Interviewer: The target is an ArsR family transcriptional regulator from Microlunatus phosphovorus.

Target sequence: MGMAVTDWSAARVAVDAEALGRIGTALADPTRRRLLLALVTGPAFPSDLAADLALTRGNVSNHLACLRGCGLVSTTPVGRRVRYELADPRLAERWPSWRSWC

Starting minibinder: MSEEEEEELSAEEILEERLSKLREFGEEAKQMAEIIKNFKKTVESEEELRLGAGILRMRMEKFIEKFKEFLKALQ

Folding the sequences together gives this model.
């Protein structure tokens, strides 16, 4: 590991187009933008979001998975259900965690 | 149209502004990802890689900071 290879590897890891691309892809869809903003008023369950936006539960679940995968939303178990909310900005400040998900 | 926007910003106008800003953040993220992708394809030396990666990391961090502040201000 002593041949400047470390510098190349670190630099490549520090520049992560995939994480940015996933955020860009997530936000390109108008339904996902509406879902993200629906969570501004507080956490919500997928069934409530589906009703509010006139979408199927499956459609909402797919969109929420995309938003969670890029780090824009997080989940909390509440009893037997899972509640979604906007990701905590302080946790999102830890850039490596977004990179490590891939 | 049934919006009463003449007195102050309506809830609908605020929502549309926020949707537009989210779209803009998404577009910026895509543009930056493309710039990084092209940089990775064209970089030919360790010096170029270190300097360019540093600049792109700074741009990436500034984008993330702006986006987090936007999301925080919505809450």
């Amino acid at each position: 590991m002593g041949m400047a290879v470390t510098d190349w590897s670190a630099a490549r890891v520090a520049v992560d187009a995939e994480a940015l691309g996933r955020i860009g892809t997530a936000l390109a869809d108008p339904t996902r933008r509406r879902l993200l903003l629906a969570l501004v008023t507080g956490p919500a369950f997928p069934s409530d979001l589906a009703a509010d936006l006139a979408l199927t539960r499956g459609n909402v679940s797919n969109h929420l998975a995309c938003l969670r995968g890029c780090g824009l939303v997080s989940t909390t178990p509440v009893g037997r259900r899972v509640r979604y909310e906007l990701a905590d900005p302080r946790l999102a400040e830890r850039w490596p965690s977004w990179r490590s998900w891939c | 149209m049934s919006e009463e926007e003449e007195e102050e910003l309506s809830a609908e106008e605020i929502l549309e502004e926020r949707l537009s800003k989210l779209r803009e953040f998404g577009e910026e993220a895509k543009q930056m990802a493309e710039i990084i992708k092209n940089f990775k394809k064209t970089v030919e030396s360790e010096e170029e890689l270190r300097l360019g990666a540093g600049i792109l990391r700074m741009r990436m961090e500034k984008f993330i900071e702006k986006f987090k502040e936007f999301l925080k201000a919505l809450q």

All structures and binding outcomes here are computer predictions, not measurements.

The first mutant carries E46R and L71V, both in the binder's third helix, where neither original residue has a steady target contact. What happens?

Designer: Predicted binding is reduced. R46 only grazes target M1, and V71 makes no lasting contact, so the interface does not explain the loss. The starting design remains the incumbent.

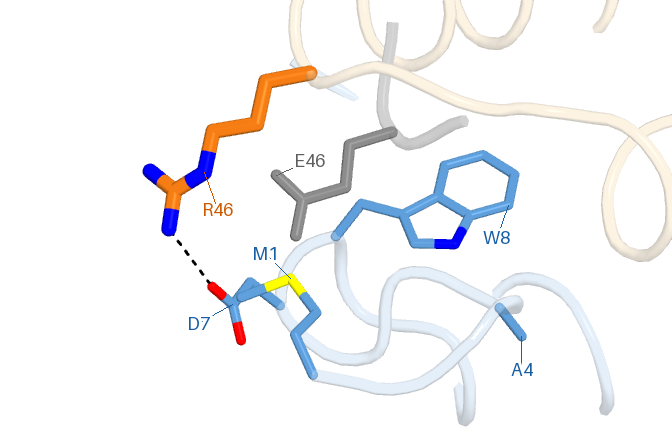
E46R near target M1, A4, D7 and W8, with the old side chain gray, the new one orange and target residues blue. Each close-up shows one of several predicted models, with close polar atoms joined by dashes; some don't hold up in repeat predictions, and the text doesn't count them.

Interviewer: What about G26M, I64G and L71I? G26, in the second helix, brushes target G24 and L27. I64 rests against target W98, while L71 has no regular partner.

Designer: This is a far poorer predicted binder. It adopts a different pose, with none of the new residues holding the target. Methionine may crowd a spot that suits glycine, while glycine at 64 removes a hydrophobic side chain and could weaken the helix.

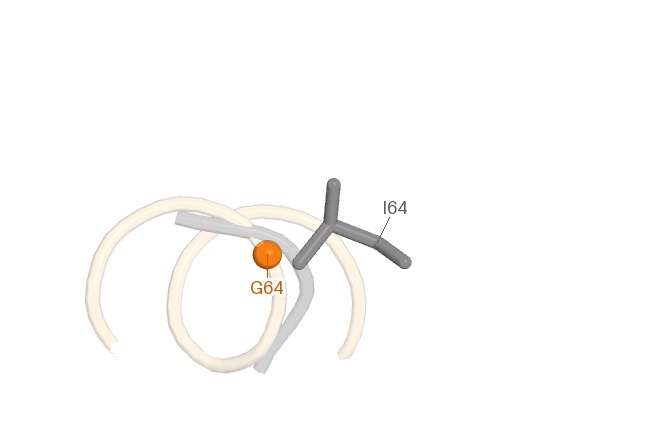
I64G, with the old binder laid onto the new pose and no target residue near enough to draw.

Interviewer: Next come L22N and K37Y in the second helix. L22 nestles among target R33, L36 and L37, and K37 just reaches target A17.

Designer: Predicted binding drops sharply, and the mutant has no reliable placement. Polar asparagine is plausibly a poor match for leucines and the aliphatic stem of an arginine, though the tyrosine may contribute.

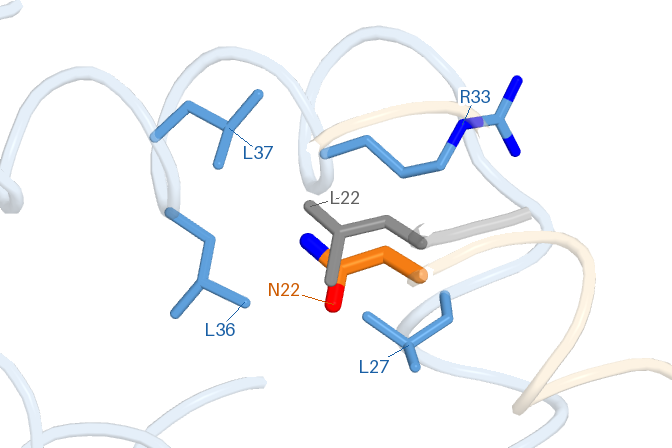
L22N laid onto the earlier pose, beside target L27, R33, L36 and L37.

Interviewer: And R18Y, A29V and Q75L? The original residues lie against target L37, L20 and L86, respectively.

Designer: The combination is predicted to impair binding. The binder sits differently, and all these positions lose their partners. Branched valine may be too bulky where alanine fits, but its effect cannot be separated from the others.

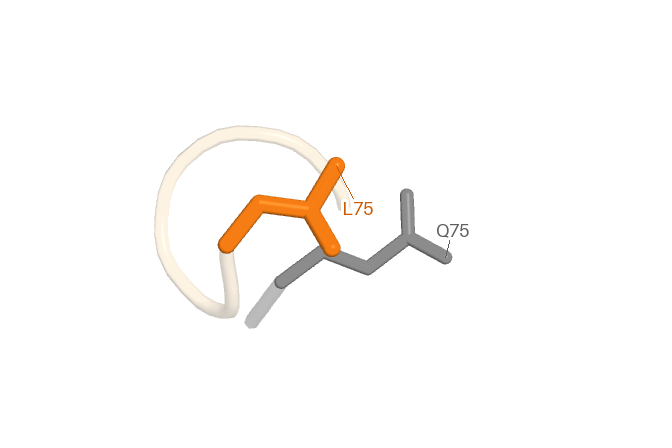
Q75L, with the old binder laid onto the new pose and no target residue within drawing range.

Interviewer: Take K37L, E46F and Q75V. K37 skims target A17, E46 has no stable contact, and the terminal Q75 meets target L86.

Designer: Predicted binding is greatly reduced, with no dependable pose. Each substitution makes a peripheral polar position hydrophobic, which may offer little without a pocket to fill. The old contacts do not account for so large a loss.

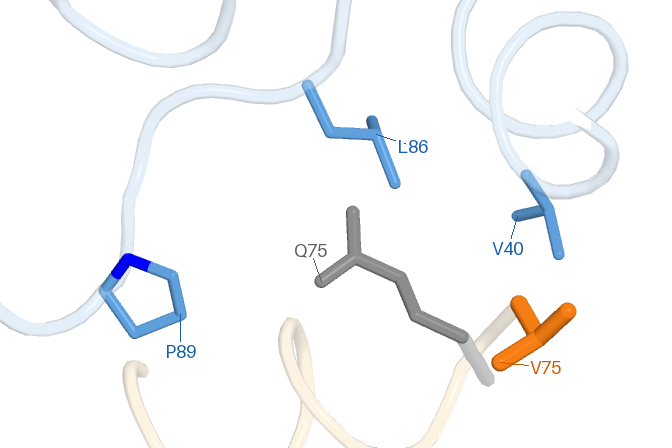
Q75V laid onto the earlier pose, near target V40, L86 and P89.

Interviewer: How do K30L and I64L fare? K30 lies over target G24, and I64 against target W98.

Designer: Predicted binding is improved, and this mutant becomes the incumbent. L30 covers target G21 as well as G24. L64 meets target P96 instead, while binder L15 loses target L37. Glycines leave a helix surface open, which leucine may cover well, although either substitution could supply the gain.

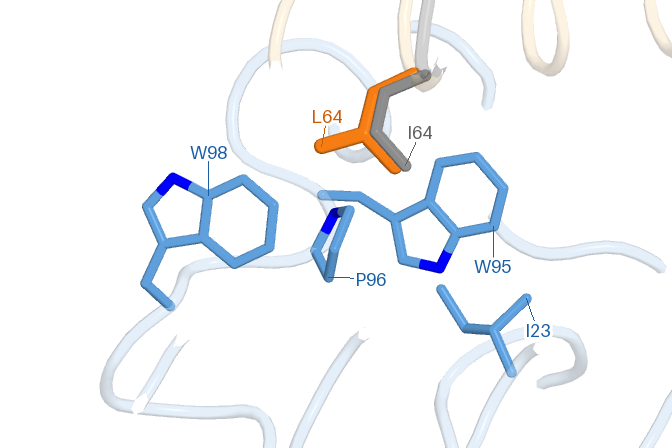
I64L among target I23, W95, P96 and W98.

Interviewer: Now add R23K, M60K and K68R. R23 touches target R33, bringing positive charges together. M60 leans on target D16 and L20, and K68 on target A92.

Designer: The result is a better predicted binder, so all three are carried forward. The pose shifts: K23 still touches target R33, K60 lies against target W101 and hydrogen-bonds to its backbone, and R68 has no steady partner. Binder K40 gains target V13, while binder F67 loses target L27. Less charge repulsion at 23 or the new hydrogen bond might be responsible.

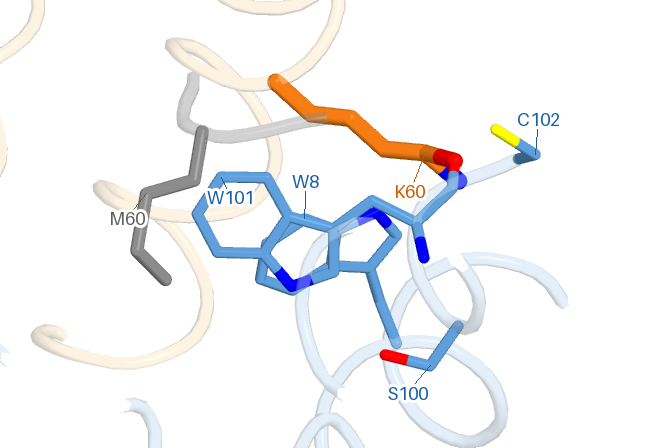
M60K, with the old binder laid onto the new pose, near target W8, S100, W101 and C102.

Interviewer: What of K40L and L56A? K40, in the second helix, now meets target V13. L56, in the third, has no persistent contact.

Designer: These are predicted to improve binding, giving a new incumbent. The pose shifts again, with L40 spanning target A10, V13 and A14, and A56 lightly touching target D16. Binder L49 picks up target S9 and A10, though some contacts go, including binder M32's with target W101. Leucine seems suited to that small-residue hydrophobic patch, and alanine may let the helices settle closer.

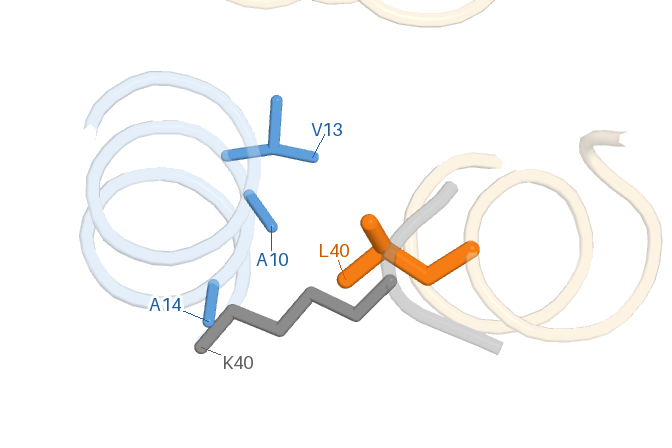
K40L, with the old binder laid onto the new pose, facing target A10, V13 and A14.

Interviewer: Suppose that patch gets a ring, with L40F alongside R68T. L40 covers target A10, V13 and A14. In this pose R68 touches target P89, close to the positive target R90.

Designer: Predicted binding is essentially unchanged, and the incumbent stays. F40 keeps target A10 and V13 but misses A14. T68 retains target P89 without the charge repulsion, and binder K60 gains a salt bridge to target E93. Small gains and losses may cancel.

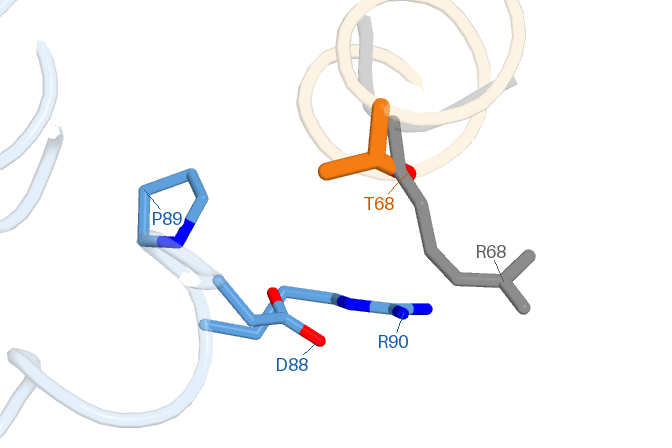
R68T beside target D88, P89 and R90.

Interviewer: Then L30K, M32L and L74I? L30 covers target G21 and G24, M32 touches target L20, and L74 touches target V40.

Designer: There is no appreciable change in predicted binding, so they are not kept. L32 and I74 hold the same partners, as conservative swaps often do. K30 touches only target G24, and binder R57 loses its salt bridge to target D16. Leucine at 30 therefore looks dispensable in this setting.

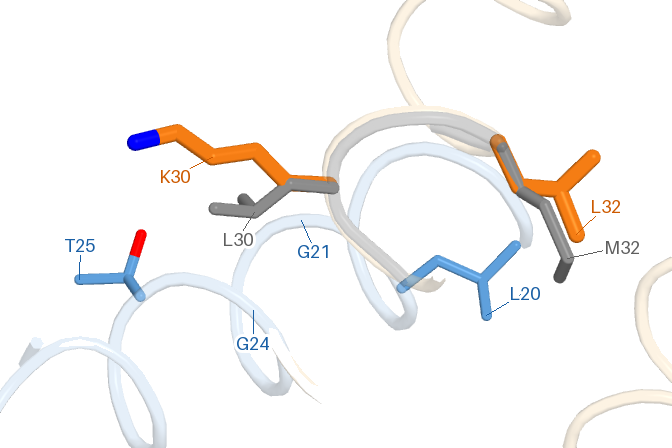
L30K and M32L near target L20, G21, G24 and T25.

Interviewer: Consider L19F, G26E and F63L. L19 sits against target R33, R34 and L37, G26 grazes target G24 and L27, and F63 presses on target L20.

Designer: They are predicted to impair binding severely, leaving no trustworthy pose. Glutamate may put bulk and charge where there is little room, echoing the mutant with G26M. Losing the ring at 63 could also loosen the hydrophobic center. No single cause is isolated.

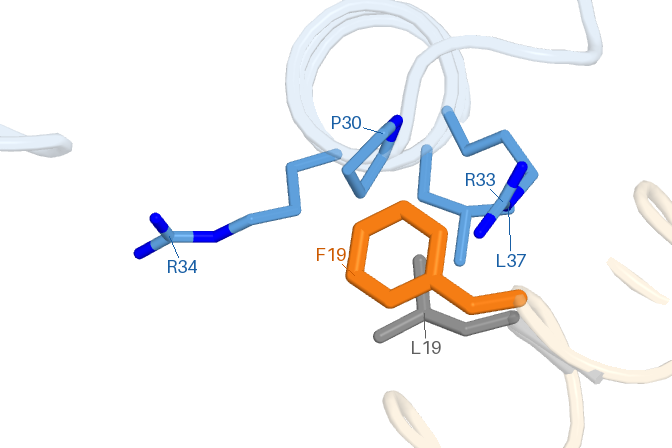
L19F laid onto the earlier pose, with target P30, R33, R34 and L37.

Interviewer: What follows from K23V, R57M and F67L? K23 touches target R33. R57 forms a salt bridge with target D16, near the positive target R12. F67 again contacts target L27, along with L72.

Designer: This mutant is a much poorer predicted binder, and its placement is uncertain. Methionine cannot make the salt bridge, leucine may not span the gap the ring fills, and valine is less favorable in a helix. Any of these could matter.

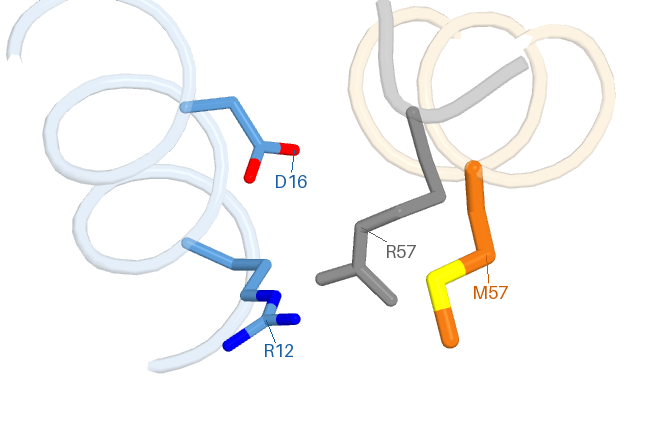
R57M laid onto the earlier pose, opposite target R12 and D16.

Interviewer: And F67L with only L30K? Again, F67 reaches target L27 and L72, and L30 lies over target G21 and G24.

Designer: Predicted binding falls steeply, with no convincing pose. Since L30K is tolerated in an earlier combination, F67L is the likelier cause. That suggests this hydrophobic site needs the size or flat shape of an aromatic ring.

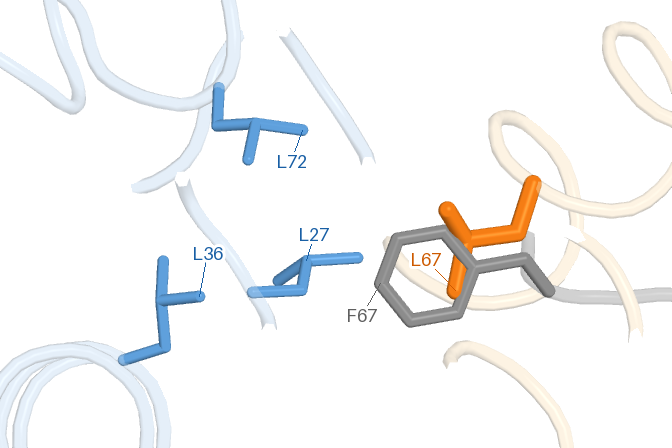
F67L near target L27, L36 and L72.

Interviewer: How about F67Y with L49M? F67 has those same partners, and L49, early in the third helix, rests on target T6, S9 and A10.

Designer: Predicted binding stays about level, and the incumbent is retained. Y67 keeps target L72 and exchanges L27 for P89, while M49 extends to target V13. Binder R68 trades target P89 for a salt bridge with D88, and binder L22 loses target L36. Keeping a ring at 67 and a nonpolar chain at 49 appears sufficient.

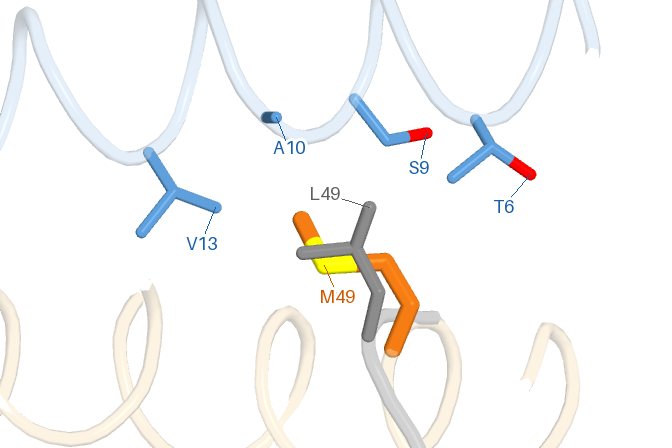
L49M against target T6, S9, A10 and V13.

Interviewer: Now F67Y comes with L49K and L64M. L49 covers target T6, S9 and A10, L64 currently touches target E93, and F67 meets target L27 and L72.

Designer: Here predicted binding is strongly reduced. K49 loses steady contact, M64 turns to target I23, and Y67 holds only target L72. Tyrosine is tolerated in the previous mutant, so suspicion falls on the other substitutions, especially a charged lysine leaving the patch that leucine and methionine both cover.

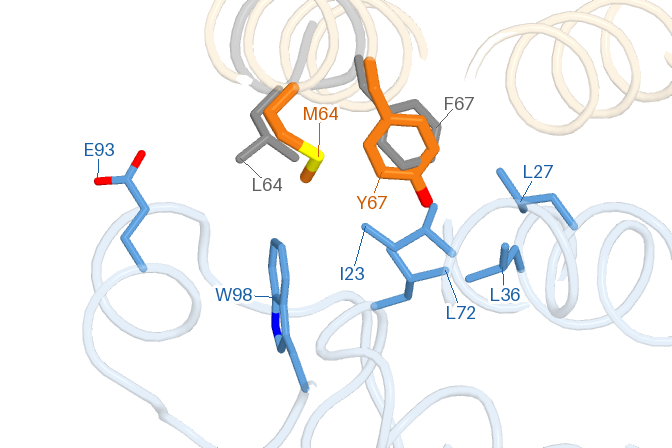
F67Y and L64M among target I23, L27, L36, L72, E93 and W98.

Interviewer: What do R57F and L74E do? R57 pairs with target D16 near R12, and L74 lies against target V40.

Designer: They make a far poorer predicted binder, for which no pose is reliable. Phenylalanine would face charged residues, and glutamate a hydrophobic valine, so both look mismatched. The salt bridge alone may not explain it, because an earlier mutant loses that bridge at little predicted cost.

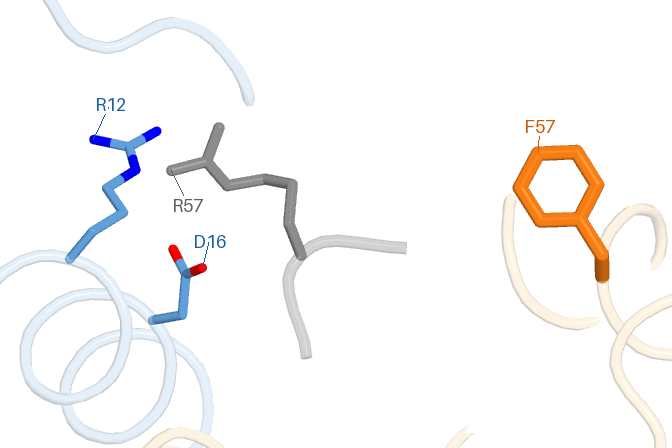
R57F laid onto the earlier pose, by target R12 and D16.

Interviewer: And R18Q with E46I? R18 lies along target L37, and E46 now hydrogen-bonds to target T6.

Designer: A large loss of binding is predicted, without a well-defined pose. Isoleucine's side chain cannot form that hydrogen bond, and glutamine offers a shorter aliphatic stretch to the leucine. These positions may secure opposite ends of the interface, though their contributions are not separated.

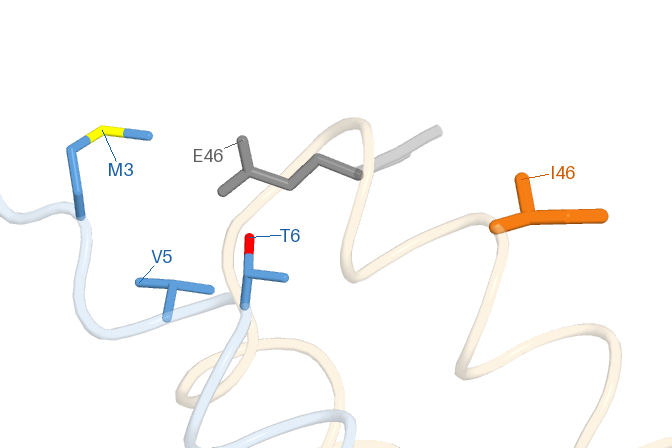
E46I laid onto the earlier pose, near target M3, V5 and T6.

Interviewer: Take L19F, E61K and L64A. L19 contacts target R33, R34 and L37, E61 has no consistent partner, and L64 touches target E93.

Designer: Predicted binding is reduced, so the incumbent stands. F19 keeps leucine's partners and adds target P30, but neither K61 nor A64 holds the target, and binder R57 loses its bridge to target D16. The ring seems to fit, so the cost may come from shortening 64 or reversing the charge at 61.

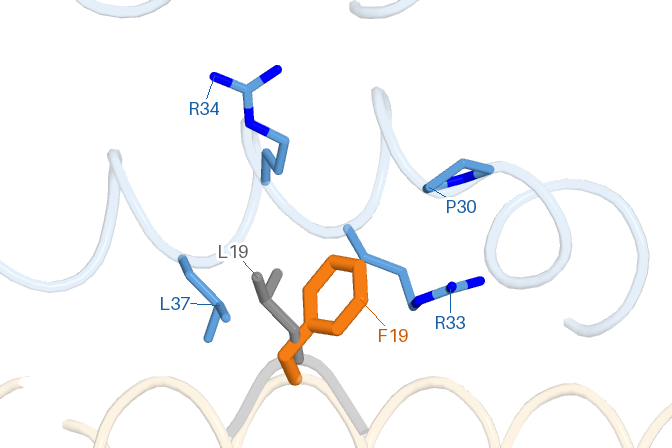
L19F against target P30, R33, R34 and L37.

Interviewer: Which design comes out best overall?

Designer: The incumbent established by K40L and L56A, which also carries R23K, K30L, M60K, I64L and K68R. It is a far better predicted binder than the start, with a confidently modelled interface.

Final sequence: MSEEEEEELSAEEILEERLSKLKEFGEEALQMAEIIKNFLKTVESEEELRLGAGIARMRKEKFLEKFREFLKALQ

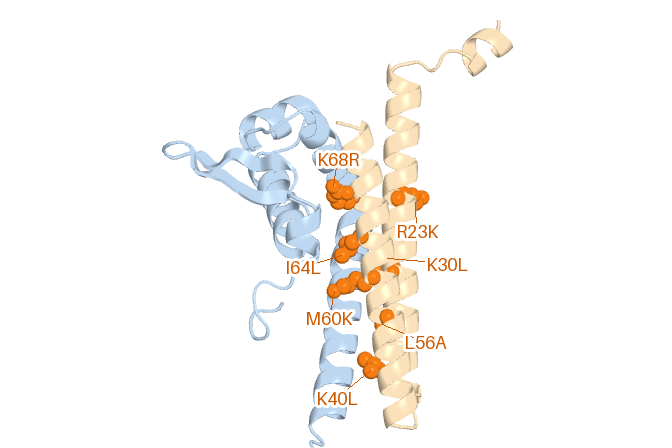
The whole final complex, with the target pale blue, the binder pale orange and side chains that differ from the start as orange spheres.

Interviewer: What does this target want from a binder?

Designer: The predictions favor a long, mostly hydrophobic face across the binder's second and third helices. R18, L19 and L22 gather around target L37, while A29, M32, A33 and F63 surround target L20. Position 67 favors an aromatic ring against target L72. Nonpolar side chains suit 40 and 49, over the target helix around A10, and 74, against target V40.

Polar partners complete the modelled interface: binder R57 and K60 pair with target D16, and binder E46 hydrogen-bonds to target T6. Positions 30 and 68 appear more forgiving.

The predictions argue against leucine at 67, polar or charged residues at 22, 49 and 74, bulk at 26, very small residues at 64, and hydrophobic replacements at 46 and 57. Because substitutions always come in groups here, each of these preferences is an inference, with the aromatic ring at 67 among the best supported.